The target was the immunity repressor protein of Bacillus phage phi105.

Target sequence: MTVGQRIKAIRKERKLTQVQLAEKANLSRSYLADIERDRYNPSLSTLEAVAGALGIQVSAIVGEETLIKEEQAEYNSKEEKDIAKRMEEIRKDLEKSDGLSFSGEPMSQEAVESLMEAMEHIVRQTQRINKKYTPKKYRNDDQE

Starting antibody Fv, with each chain numbered sequentially: VH: QITLKESGPTLVKPTQTLTLTCTVSGFSLTDDLVHWIRQPPGKALEWLGVIWDEGPTAYNAAFMSRLTITKDNSKNQVVLTMNNMDPVDTATYYCAREPSSEAGFAYWGQGTLVTVSS VL: DIQMTQSPSSLSASVGDRVTITCKASQDINKYLAWYQQKPGKAPKLLIYDTSNRATGVPDRFSGSGYGTDFTFTISSLQPEDIATYFCQQLNSLPLTFGQGTKLEIK

Folding the sequences together gives this model.
């Protein structure tokens, strides 16, 4: 059973409407409805709020392995967004008159592309090294 | 009466940031969802994202690094920000209301055509 | 992501004809499927929600059926004002996805 299916089943067992459970969990009805449909994969803190409102442990909704996967997925998503943002900031610096922060003169487009490729490799290599301290099942890197 | 209206620039240069505002009336942003959708000329609609009142957002993965959706319930506004615009992002941008009980968008804004060119 | 495959991509028919458009989901979407009409320069107009329910003000000639992965949209007797592009949309899973559309023309 999915997380949403388990929440819905337990809610019905408790004789609660979606409105009633949402109010107890301090959520909107529309947000709870999307969670129950598995339309959206909520954060662990949200699932803890729902579990608290149902009077159960969050492990009854997700299980221990799923809790670990959720934490890793959130971490990986933030990491990729941060990398993308940082790479774009560096590119802007290198291409503008403000690119003086690196060399005092703007670099050629070819030189900028070469540097960006090298820096991306370094950032991703650092990321791979950090993943060695992450449990194997949290790695989303199927061939990477 | 339920209405939605998109507002913002209609011409954007490549690399610039697009900011569009959806102003709503006749329903509460705390109860119903507003989605952002776009349609490139002659092409299918593409879902961009949504924001829940609790704060979480969901974005189409193809755009996730460039999108931010925020809202201001007191102003009845949902704001789309899209960084690093490119000519392929030329499209009509819509906001649409999703009620909690039905699978379908009965209410759309009129749309705003955003052209990305030099 | 759930792909929505719509067929045909274009269709030409006479006033009074029965028109059928199909939409196939790459995964089970239950009943969470909508049909829209879109005319040039206009926002989509909801015709059918939850697979088979007509939206308010939609004429009886428009209908939908299906479940799971296979869905059908029908105009029982084509009218001149029905010239438009028609889209399906799944609302089961994020990202929400749309069919490529069926352009309907009248001979």
């Amino acid at each position: 059973m999915t997380v949403g299916q388990r929440i819905k089943a337990i809610r019905k067992e408790r004789k609660l409407t979606q409105v009633q459970l949402a109010e107890k969990a301090n959520l909107s009805r529309s947000y709870l409805a999307d969670i129950e449909r598995d339309r959206y994969n909520p954060s662990l803190s949200t699932l803890e709020a729902v579990a608290g409102a149902l009077g159960i442990q969050v492990s009854a909704i997700v299980g221990e392995e799923t809790l670990i996967k959720e934490e890793q997925a959130e971490y990986n998503s933030k990491e990729e967004k941060d990398i993308a943002k940082r790479m774009e900031e560096i590119r802007k610096d290198l291409e503008k008159s403000d690119g003086l922060s690196f060399s005092g003169e703007p670099m050629s487009q070819e030189a900028v592309e070469s540097l960006m490729e090298a820096m991306e490799h370094i950032v991703r290599q650092t990321q791979r090294i950090n993943k060695k301290y992450t449990p194997k099942k949290y790695r989303n890197d199927d061939q990477e | 009466q339920i209405t939605l209206k998109e507002s913002g620039p209609t011409l954007v240069k490549p690399t610039q940031t697009l900011t569009l505002t959806c102003t709503v009336s006749g329903f509460s942003l705390t109860d119903d969802l507003v989605h952002w959708i776009r349609q490139p000329p002659g092409k299918a609609l593409e879902w961009l994202g949504v924001i829940w009142d609790e704060g979480p957002t969901a974005y189409n993965a193809a755009f996730m690094s460039r999108l931010t959706i925020t809202k201001d319930n007191s102003k009845n506004q949902v704001v789309l920000t899209m960084n690093n615009m490119d000519p392929v992002d030329t499209a009509t941008y819509y906001c649409a209301r999703e009620p909690s009980s039905e699978a379908g968008f009965a209410y759309w804004g009129q749309g705003t055509l955003v052209t990305v060119s030099s | 992501d759930i792909q929505m495959t719509q067929s045909p991509s274009s269709l030409s028919a006479s006033v009074g004809d029965r028109v059928t458009i199909t939409c196939k989901a790459s995964q089970d979407i239950n009943k969470y499927l909508a049909w829209y009409q879109q005319k040039p320069g206009k926002a989509p107009k909801l015709l059918i929600y939850d697979t088979s329910n007509r939206a308010t003000g939609v004429p009886d000639r428009f209908s939908g059926s299906g479940y799971g992965t296979d869905f059908t949209f029908t105009i029982s007797s084509l009218q001149p004002e029905d010239i438009a592009t028609y889209f399906c949309q799944q609302l089961n899973s994020l990202p929400l996805t749309f069919g490529q559309g069926t352009k309907l023309e009248i001979k």

All structures and outcomes described here were computed, and none rests on a binding measurement.

The first variant had glutamate in place of VL Tyr32 in CDR-L1. The starting design had no reliable placement on the target, so its residues had no assignable contacts. The variant scored level with this parent, and the added negative charge left the placement just as uncertain.

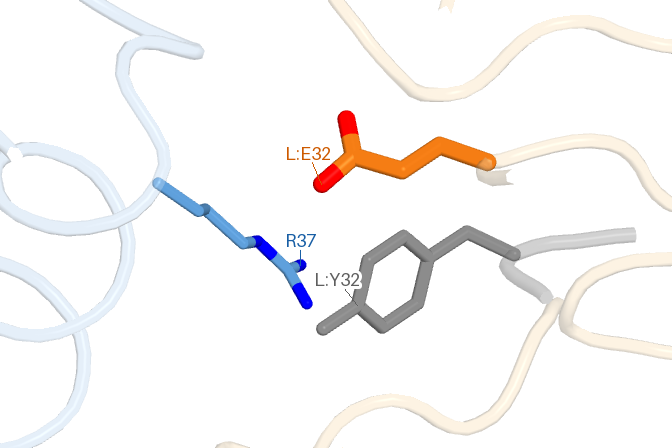
Glutamate in place of VL Tyr32 is shown with target Arg37, with the old side chain in gray, the new one in orange and the target in blue. Dashes in these pictures mark polar contacts in a single prediction; the discussion ignores those that don't recur across predictions.

Aspartate in place of VH Ser100 put an acidic group into CDR-H3. The substitution was computed to be neutral. No defined binding mode emerged, and the starting design remained the parent.

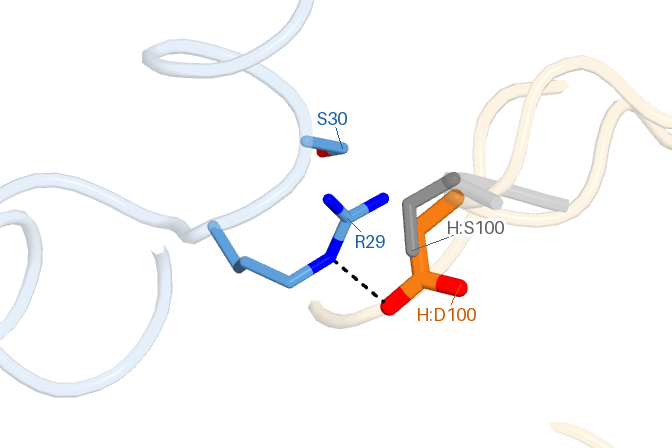
Aspartate in place of VH Ser100, with target Arg29 and Ser30 and the old binder overlaid on the new pose.

Arginine in place of VH Glu54 was combined with leucine in place of VH Ala58, both in CDR-H2. This variant scored as poorly as the parent. Reversing one charge and enlarging a nonpolar side chain did not suffice to locate the Fv on the target.

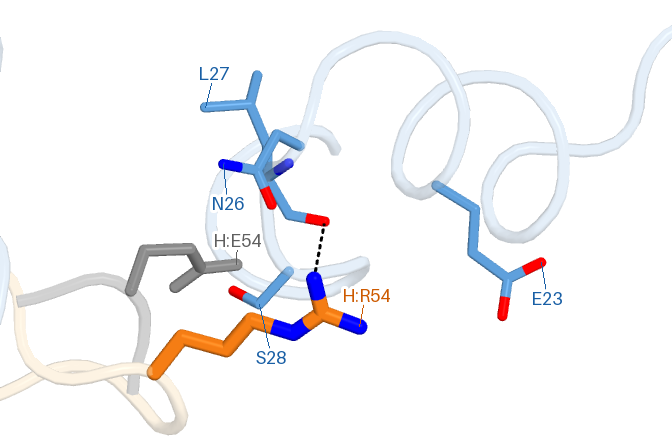
Arginine in place of VH Glu54, overlaid in the new pose, with target Glu23, Asn26, Leu27 and Ser28.

Aspartate in place of VH Trp52 and tryptophan in place of VH Ser101 removed a large aromatic group from CDR-H2 and added one to CDR-H3. No change in binding was predicted, and the contacts stayed unresolved.

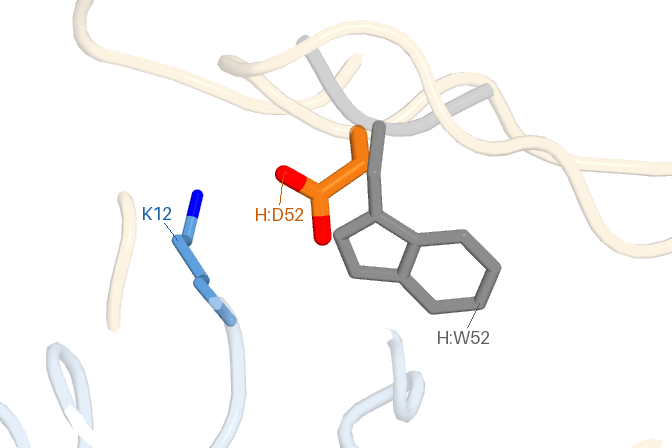
Aspartate in place of VH Trp52, overlaid in the new pose, with target Lys12.

The next variant carried tyrosine in place of VH Trp52, tyrosine in place of VH Pro56 and glutamine in place of VH Glu98. It scored neither above nor below the parent. Phenol rings in CDR-H2, together with the loss of an acid from CDR-H3, gave no dependable complex.

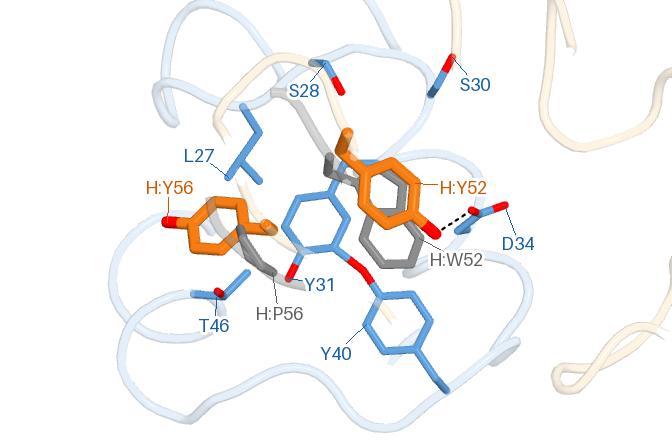
Tyrosines in place of VH Trp52 and Pro56, overlaid in the new pose, with target Leu27, Ser28, Ser30, Tyr31, Asp34, Tyr40 and Thr46.

Tryptophan in place of VH Glu54 exchanged a flexible acid for a bulky ring system. The computed effect was neutral, with the binding mode still undetermined.

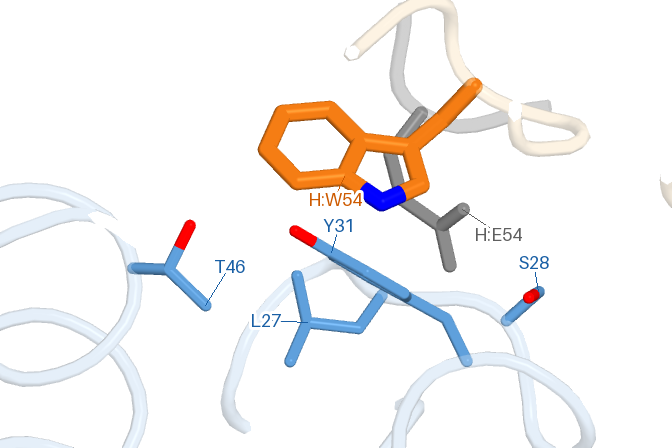
Tryptophan in place of VH Glu54, with target Leu27, Ser28, Tyr31 and Thr46.

Methionine in place of VH Glu54 removed the same charge but kept a flexible chain of similar length. This variant scored slightly above the parent and replaced it. Its placement was still uncertain, so no contact explained the gain. Since tryptophan had not helped, the position may have preferred a nonpolar side chain of moderate size.

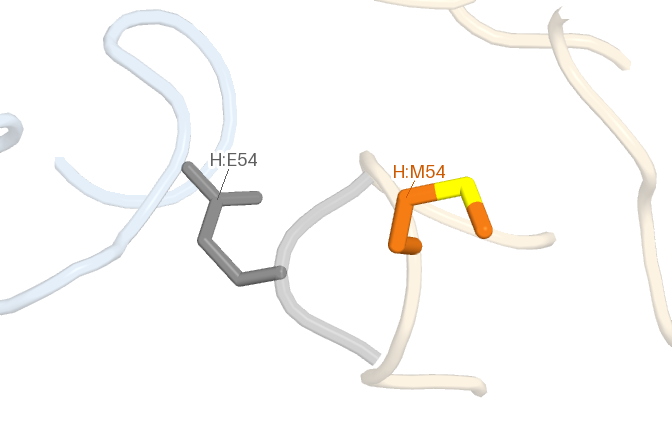
Methionine in place of VH Glu54, overlaid in the new pose, with no target residue near enough to draw.

On the VH Met54 parent, tyrosine in place of VH Trp52 was joined by glutamines in place of VL Leu91 and Leu94 in CDR-L3. The combination was predicted to weaken binding. Making CDR-L3 more polar may have removed useful nonpolar surface, but no trustworthy complex was available and the substitutions could not be judged separately.

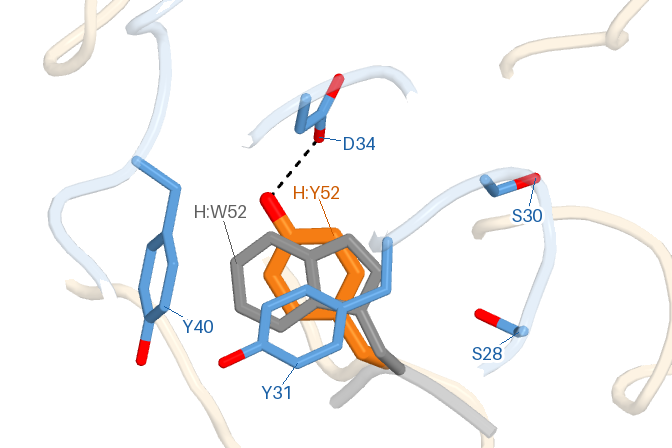
Tyrosine in place of VH Trp52, with target Ser28, Ser30, Tyr31, Asp34 and Tyr40.

Isoleucine in place of VH Trp52 was paired with glutamine in place of VL Leu94. The pair scored below the parent, again without interpretable contacts. This variant and the preceding one shared VL Gln94, which suggested a preference for leucine there, although both also altered VH position 52.

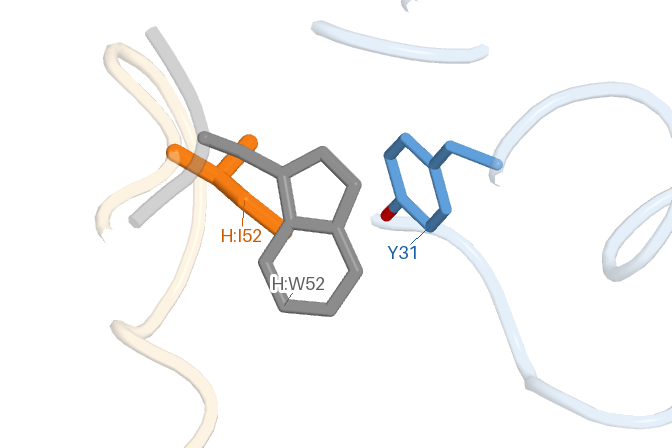
Isoleucine in place of VH Trp52, overlaid in the new pose, with target Tyr31.

Another variant had tyrosine in place of VH Trp52, valine in place of VH Ala58 and aspartate in place of VL Asn92, none of which had a defined partner in the parent. It was predicted to strengthen binding greatly, and all three substitutions were carried forward.

The Fv now adopted a defined position over a target helix and its flanking loops. VH Tyr52 lay against target Tyr31 and Asp34 and hydrogen-bonded to Asp34, a role suited to a ring bearing a hydroxyl. VH Val58 met the ring of target Tyr40, plausibly supplying nonpolar bulk that alanine lacked, and the inherited VH Met54 rested along target Asn26, Leu27 and Ser28. VL Asp92 only grazed target Arg37, Asp38 and Arg39, though its charge may have complemented the arginines. No single substitution could be credited, and VH Tyr52 had already appeared in combinations that brought no gain.

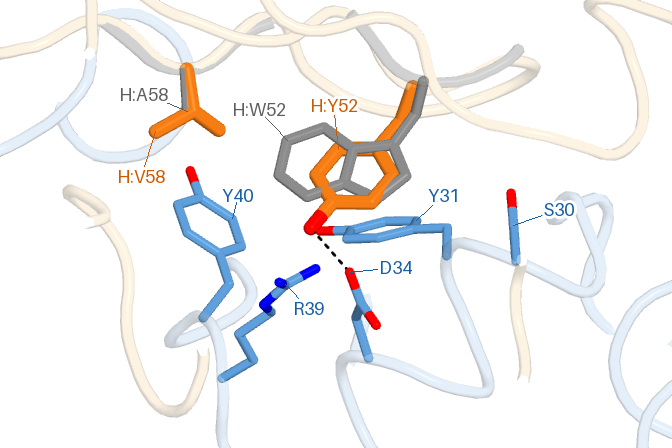
Tyrosine in place of VH Trp52 and valine in place of VH Ala58, overlaid in the new pose, with target Ser30, Tyr31, Asp34, Arg39 and Tyr40.

Tryptophan in place of VH Tyr52 was then tested with isoleucine in place of VH Met54. The tyrosine had contacted target Tyr31 and Asp34, and the methionine target Asn26, Leu27 and Ser28. The pair was computed to be unfavorable and was not kept.

In a shifted pose, VH Trp52 retained the tyrosine's partners, including a hydrogen bond to target Asp34, and reached target Ser30. VH Ile54 covered the same loop as methionine and added backbone hydrogen bonds with target Ser28, while VH Ser100 gained one to target Arg29. However, VH Asp53 lost its backbone bond to target Ser28, VH Pro56 left target Tyr40, and VL Leu94 no longer packed against target Arg39. These losses may have outweighed the new bonds.

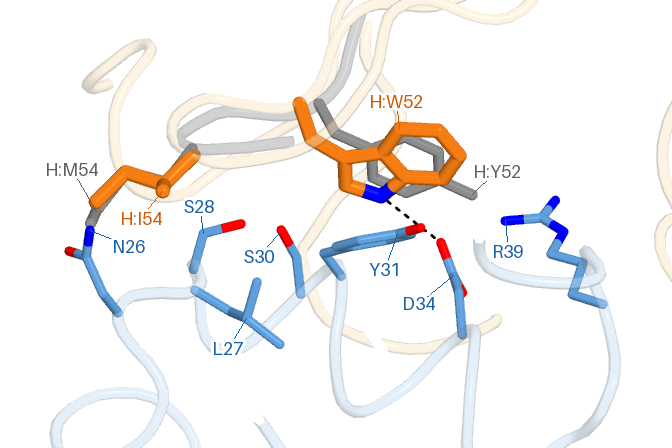
Isoleucine in place of VH Met54 and tryptophan in place of VH Tyr52, with target Asn26, Leu27, Ser28, Ser30, Tyr31, Asp34 and Arg39.

Isoleucine in place of VH Met54 was next combined with isoleucine in place of VH Val34. The methionine had lain along target Asn26 to Ser28, whereas the CDR-H1 valine had no persistent target contact. The variant scored slightly above the parent and became the new parent.

The pose shifted, with VH Ile54 against target Leu27 and Ser28 and its backbone hydrogen-bonded to Ser28, including a main-chain pairing. VH Asp53 gave up its backbone bond to that serine. VH Asp31 gained a salt bridge to target Arg29, and VH Tyr52 extended its contact to target Ser30. The branched isoleucine may have steadied CDR-H2 for backbone pairing. VH Ile34 made no lasting contact, but an indirect contribution could not be excluded.

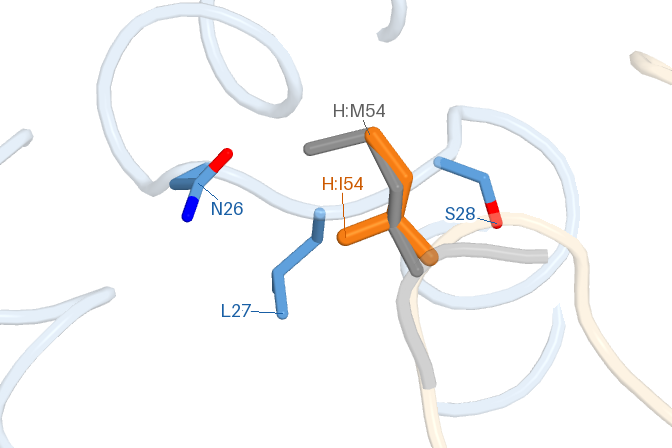
Isoleucine in place of VH Met54, with target Asn26, Leu27 and Ser28.

The following variant had tryptophan in place of VH Tyr52 and asparagine in place of VL Leu96. The tyrosine had engaged target Ser30, Tyr31 and Asp34, while the leucine had only brushed target Arg39. Predicted binding weakened sharply, and the Fv could no longer be placed reliably. A larger ring against the helix, a polar group in CDR-L3, or both could have disturbed the fit.

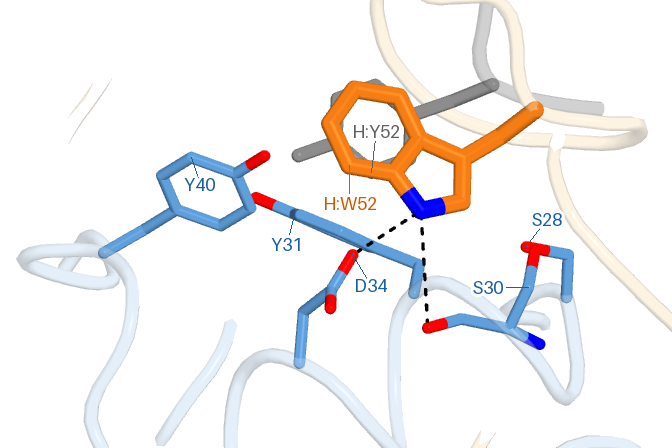
Tryptophan in place of VH Tyr52, overlaid in the new pose, with target Ser28, Ser30, Tyr31, Asp34 and Tyr40.

Asparagine in place of VH Asp53 accompanied serine in place of VH Ile54. The aspartate had made marginal contact with target Ser28, and the isoleucine had covered target Leu27 and Ser28. This variant scored far below the parent. The new residues kept the same partners and backbone hydrogen bonds, so local contacts did not explain the size of the drop. The salt bridge between VH Asp31 and target Arg29 disappeared, however, and reduced nonpolar bulk or the missing charge may also have mattered.

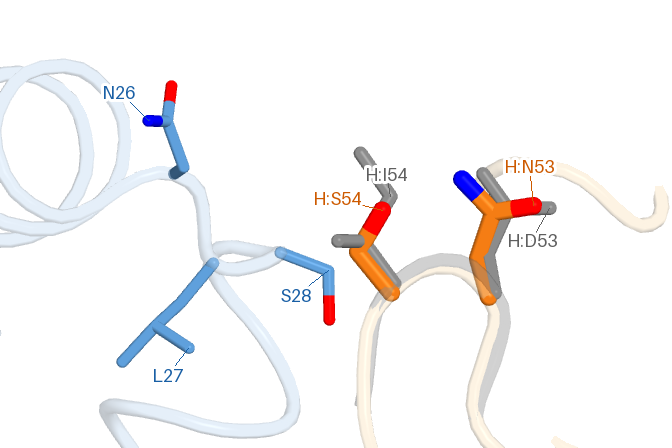
Serine in place of VH Ile54 and asparagine in place of VH Asp53, overlaid in the new pose, with target Asn26, Leu27 and Ser28.

Tryptophan in place of VH Tyr52 was also examined alone, at the contact with target Ser30, Tyr31 and Asp34. It was computed to be strongly unfavorable. The indole kept these partners, hydrogen-bonded to target Asp34 and additionally reached target Tyr40. Yet packing was lost between VH Pro56 and target Tyr40 and between VL Leu94 and target Arg39, just as when tryptophan and VH Ile54 were introduced together. The larger ring probably made its own contacts at the expense of those around it.

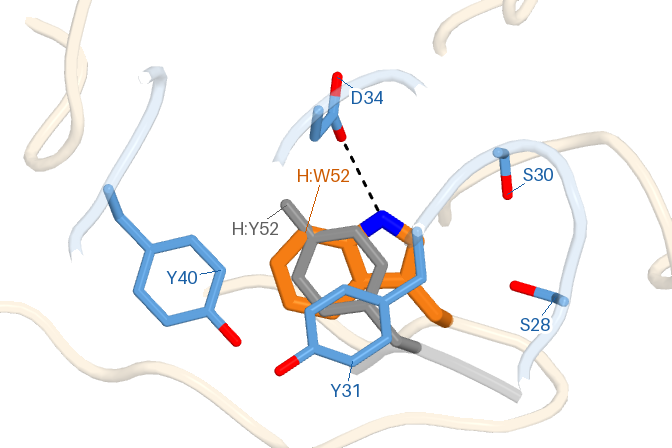
Tryptophan in place of VH Tyr52, overlaid in the new pose, with target Ser28, Ser30, Tyr31, Asp34 and Tyr40.

Alanine in place of VH Leu33 was combined with glutamate in place of VH Ile54. The CDR-H1 leucine had rested on target Ser30, and the isoleucine on target Leu27 and Ser28. The pair was predicted to weaken binding greatly, and no well-defined complex remained. Shortening the leucine may have left a gap, while glutamate would be costly to bury against an uncharged stretch of loop. That reading agreed with the slight gain seen earlier on replacing VH Glu54 with methionine, but the two effects were not separated.

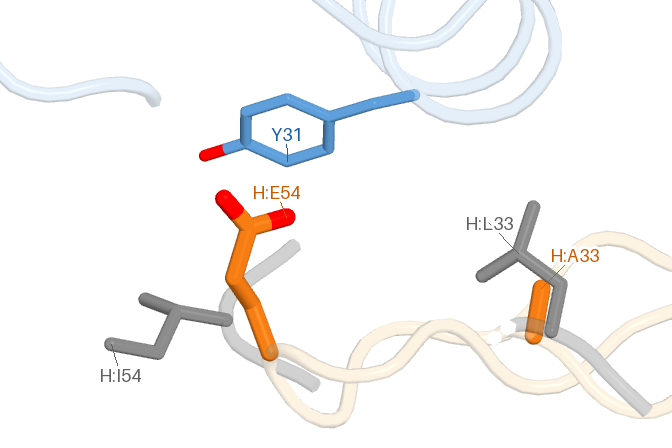
Glutamate in place of VH Ile54 and alanine in place of VH Leu33, overlaid in the new pose, with target Tyr31.

Proline in place of VH Tyr52 changed the residue that had spanned target Ser30, Tyr31 and Asp34. The variant scored far below the parent, and its position on the target became uncertain. Proline offers neither an aromatic face nor a hydrogen-bond donor for target Asp34, and its constrained backbone may also have distorted CDR-H2.

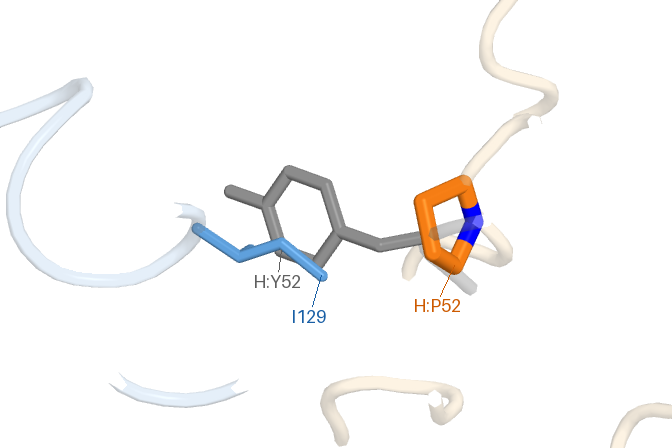
Proline in place of VH Tyr52, overlaid in the new pose, with target Ile129.

Aspartate in place of VL Tyr32 put an acid where a ring had lain against target Arg37. The substitution was computed to be unfavorable. The aspartate found no stable partner, probably because it was too short to reach the arginine. VH Glu98 gained a salt bridge to target Arg37, and VH Met64 met target Ile122. Against this, VL Leu91 lost its backbone bond to target Arg37, VH Asp31 its salt bridge to target Arg29, and VH Pro56 its packing with target Tyr40. At this position, a broad aromatic face appeared to suit the arginine better than an opposite charge.

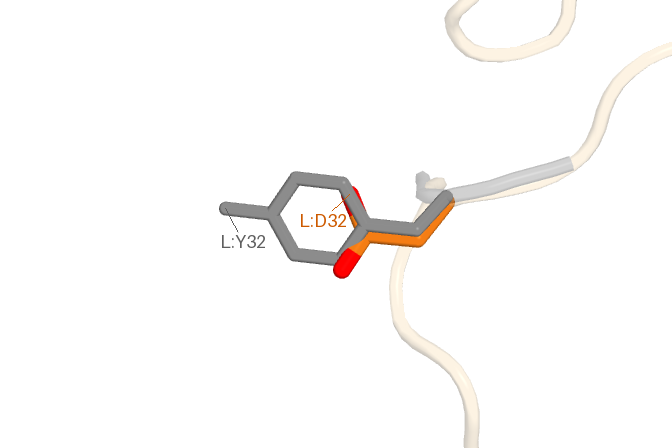
Aspartate in place of VL Tyr32, overlaid in the new pose, with no target residue near enough to draw.

Glycine in place of VH Ile54 removed the side chain that had covered target Leu27 and Ser28. This was predicted to weaken binding. Glycine only skimmed target Asn26, Leu27, Ser28 and Tyr31 and lacked isoleucine's backbone bonds. VH Asp53 regained its backbone bond to target Ser28 and VH Thr15 hydrogen-bonded to target Gln109, but VH Asp31 lost its salt bridge to target Arg29 and VH Tyr52 its packing with target Ser30. Isoleucine therefore seemed both to fill space and to hold its backbone in register.

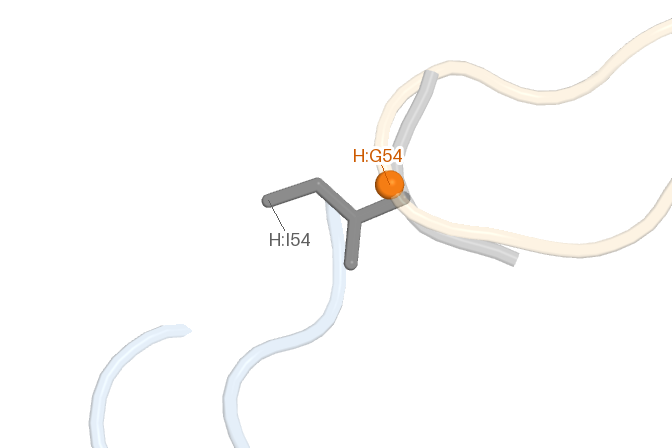
Glycine in place of VH Ile54, overlaid in the new pose, with no target residue near enough to draw.

The best design overall carried VH Ile34, Tyr52, Ile54 and Val58 together with VL Asp92. It scored far above the starting design, and its interface was predicted with moderate confidence.

Final sequence: VH: QITLKESGPTLVKPTQTLTLTCTVSGFSLTDDLIHWIRQPPGKALEWLGVIYDIGPTVYNAAFMSRLTITKDNSKNQVVLTMNNMDPVDTATYYCAREPSSEAGFAYWGQGTLVTVSS VL: DIQMTQSPSSLSASVGDRVTITCKASQDINKYLAWYQQKPGKAPKLLIYDTSNRATGVPDRFSGSGYGTDFTFTISSLQPEDIATYFCQQLDSLPLTFGQGTKLEIK

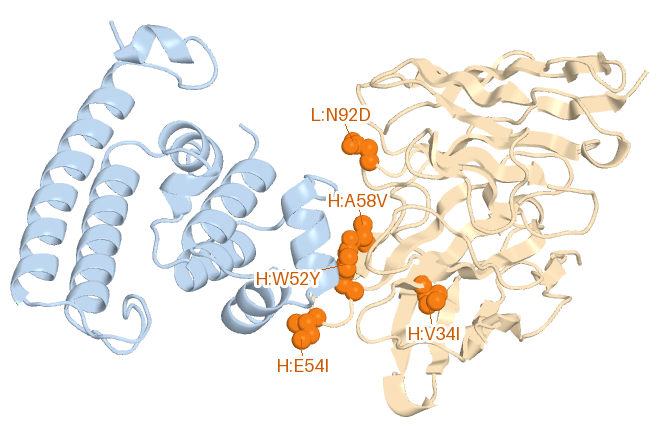
The whole final complex, with the target in pale blue, the binder in pale orange and side chains that differ from the start as orange spheres.

The predictions favored a binder that covered target Asn26 to Tyr40, with CDR-H2 carrying much of the interface. The clearest preferences were for tyrosine at VH position 52, to lie on the helix and hydrogen-bond to target Asp34, and for a medium-sized nonpolar residue such as isoleucine at VH position 54, with its backbone paired to target Ser28. Tyrosine was also favored over aspartate at VL position 32, against target Arg37.

Other preferences rested on modelled contacts and combined substitutions. Nonpolar side chains at VH Pro56, VH Val58 and VL Leu94 surrounded target Tyr40, and VH Leu33 covered target Ser30. Acids at VH Asp31 and Glu98 paired with target Arg29 and Arg39, respectively, while the CDR-L3 backbone hydrogen-bonded to target Arg37 and Arg39. The predictions disfavored tryptophan or proline at VH position 52 and glycine at VH position 54. Less certainly, they also disfavored serine or glutamate at VH position 54 and polar replacements for the CDR-L3 leucines. An added contact or a complementary charge brought no predicted benefit when it came at the cost of the surrounding packing.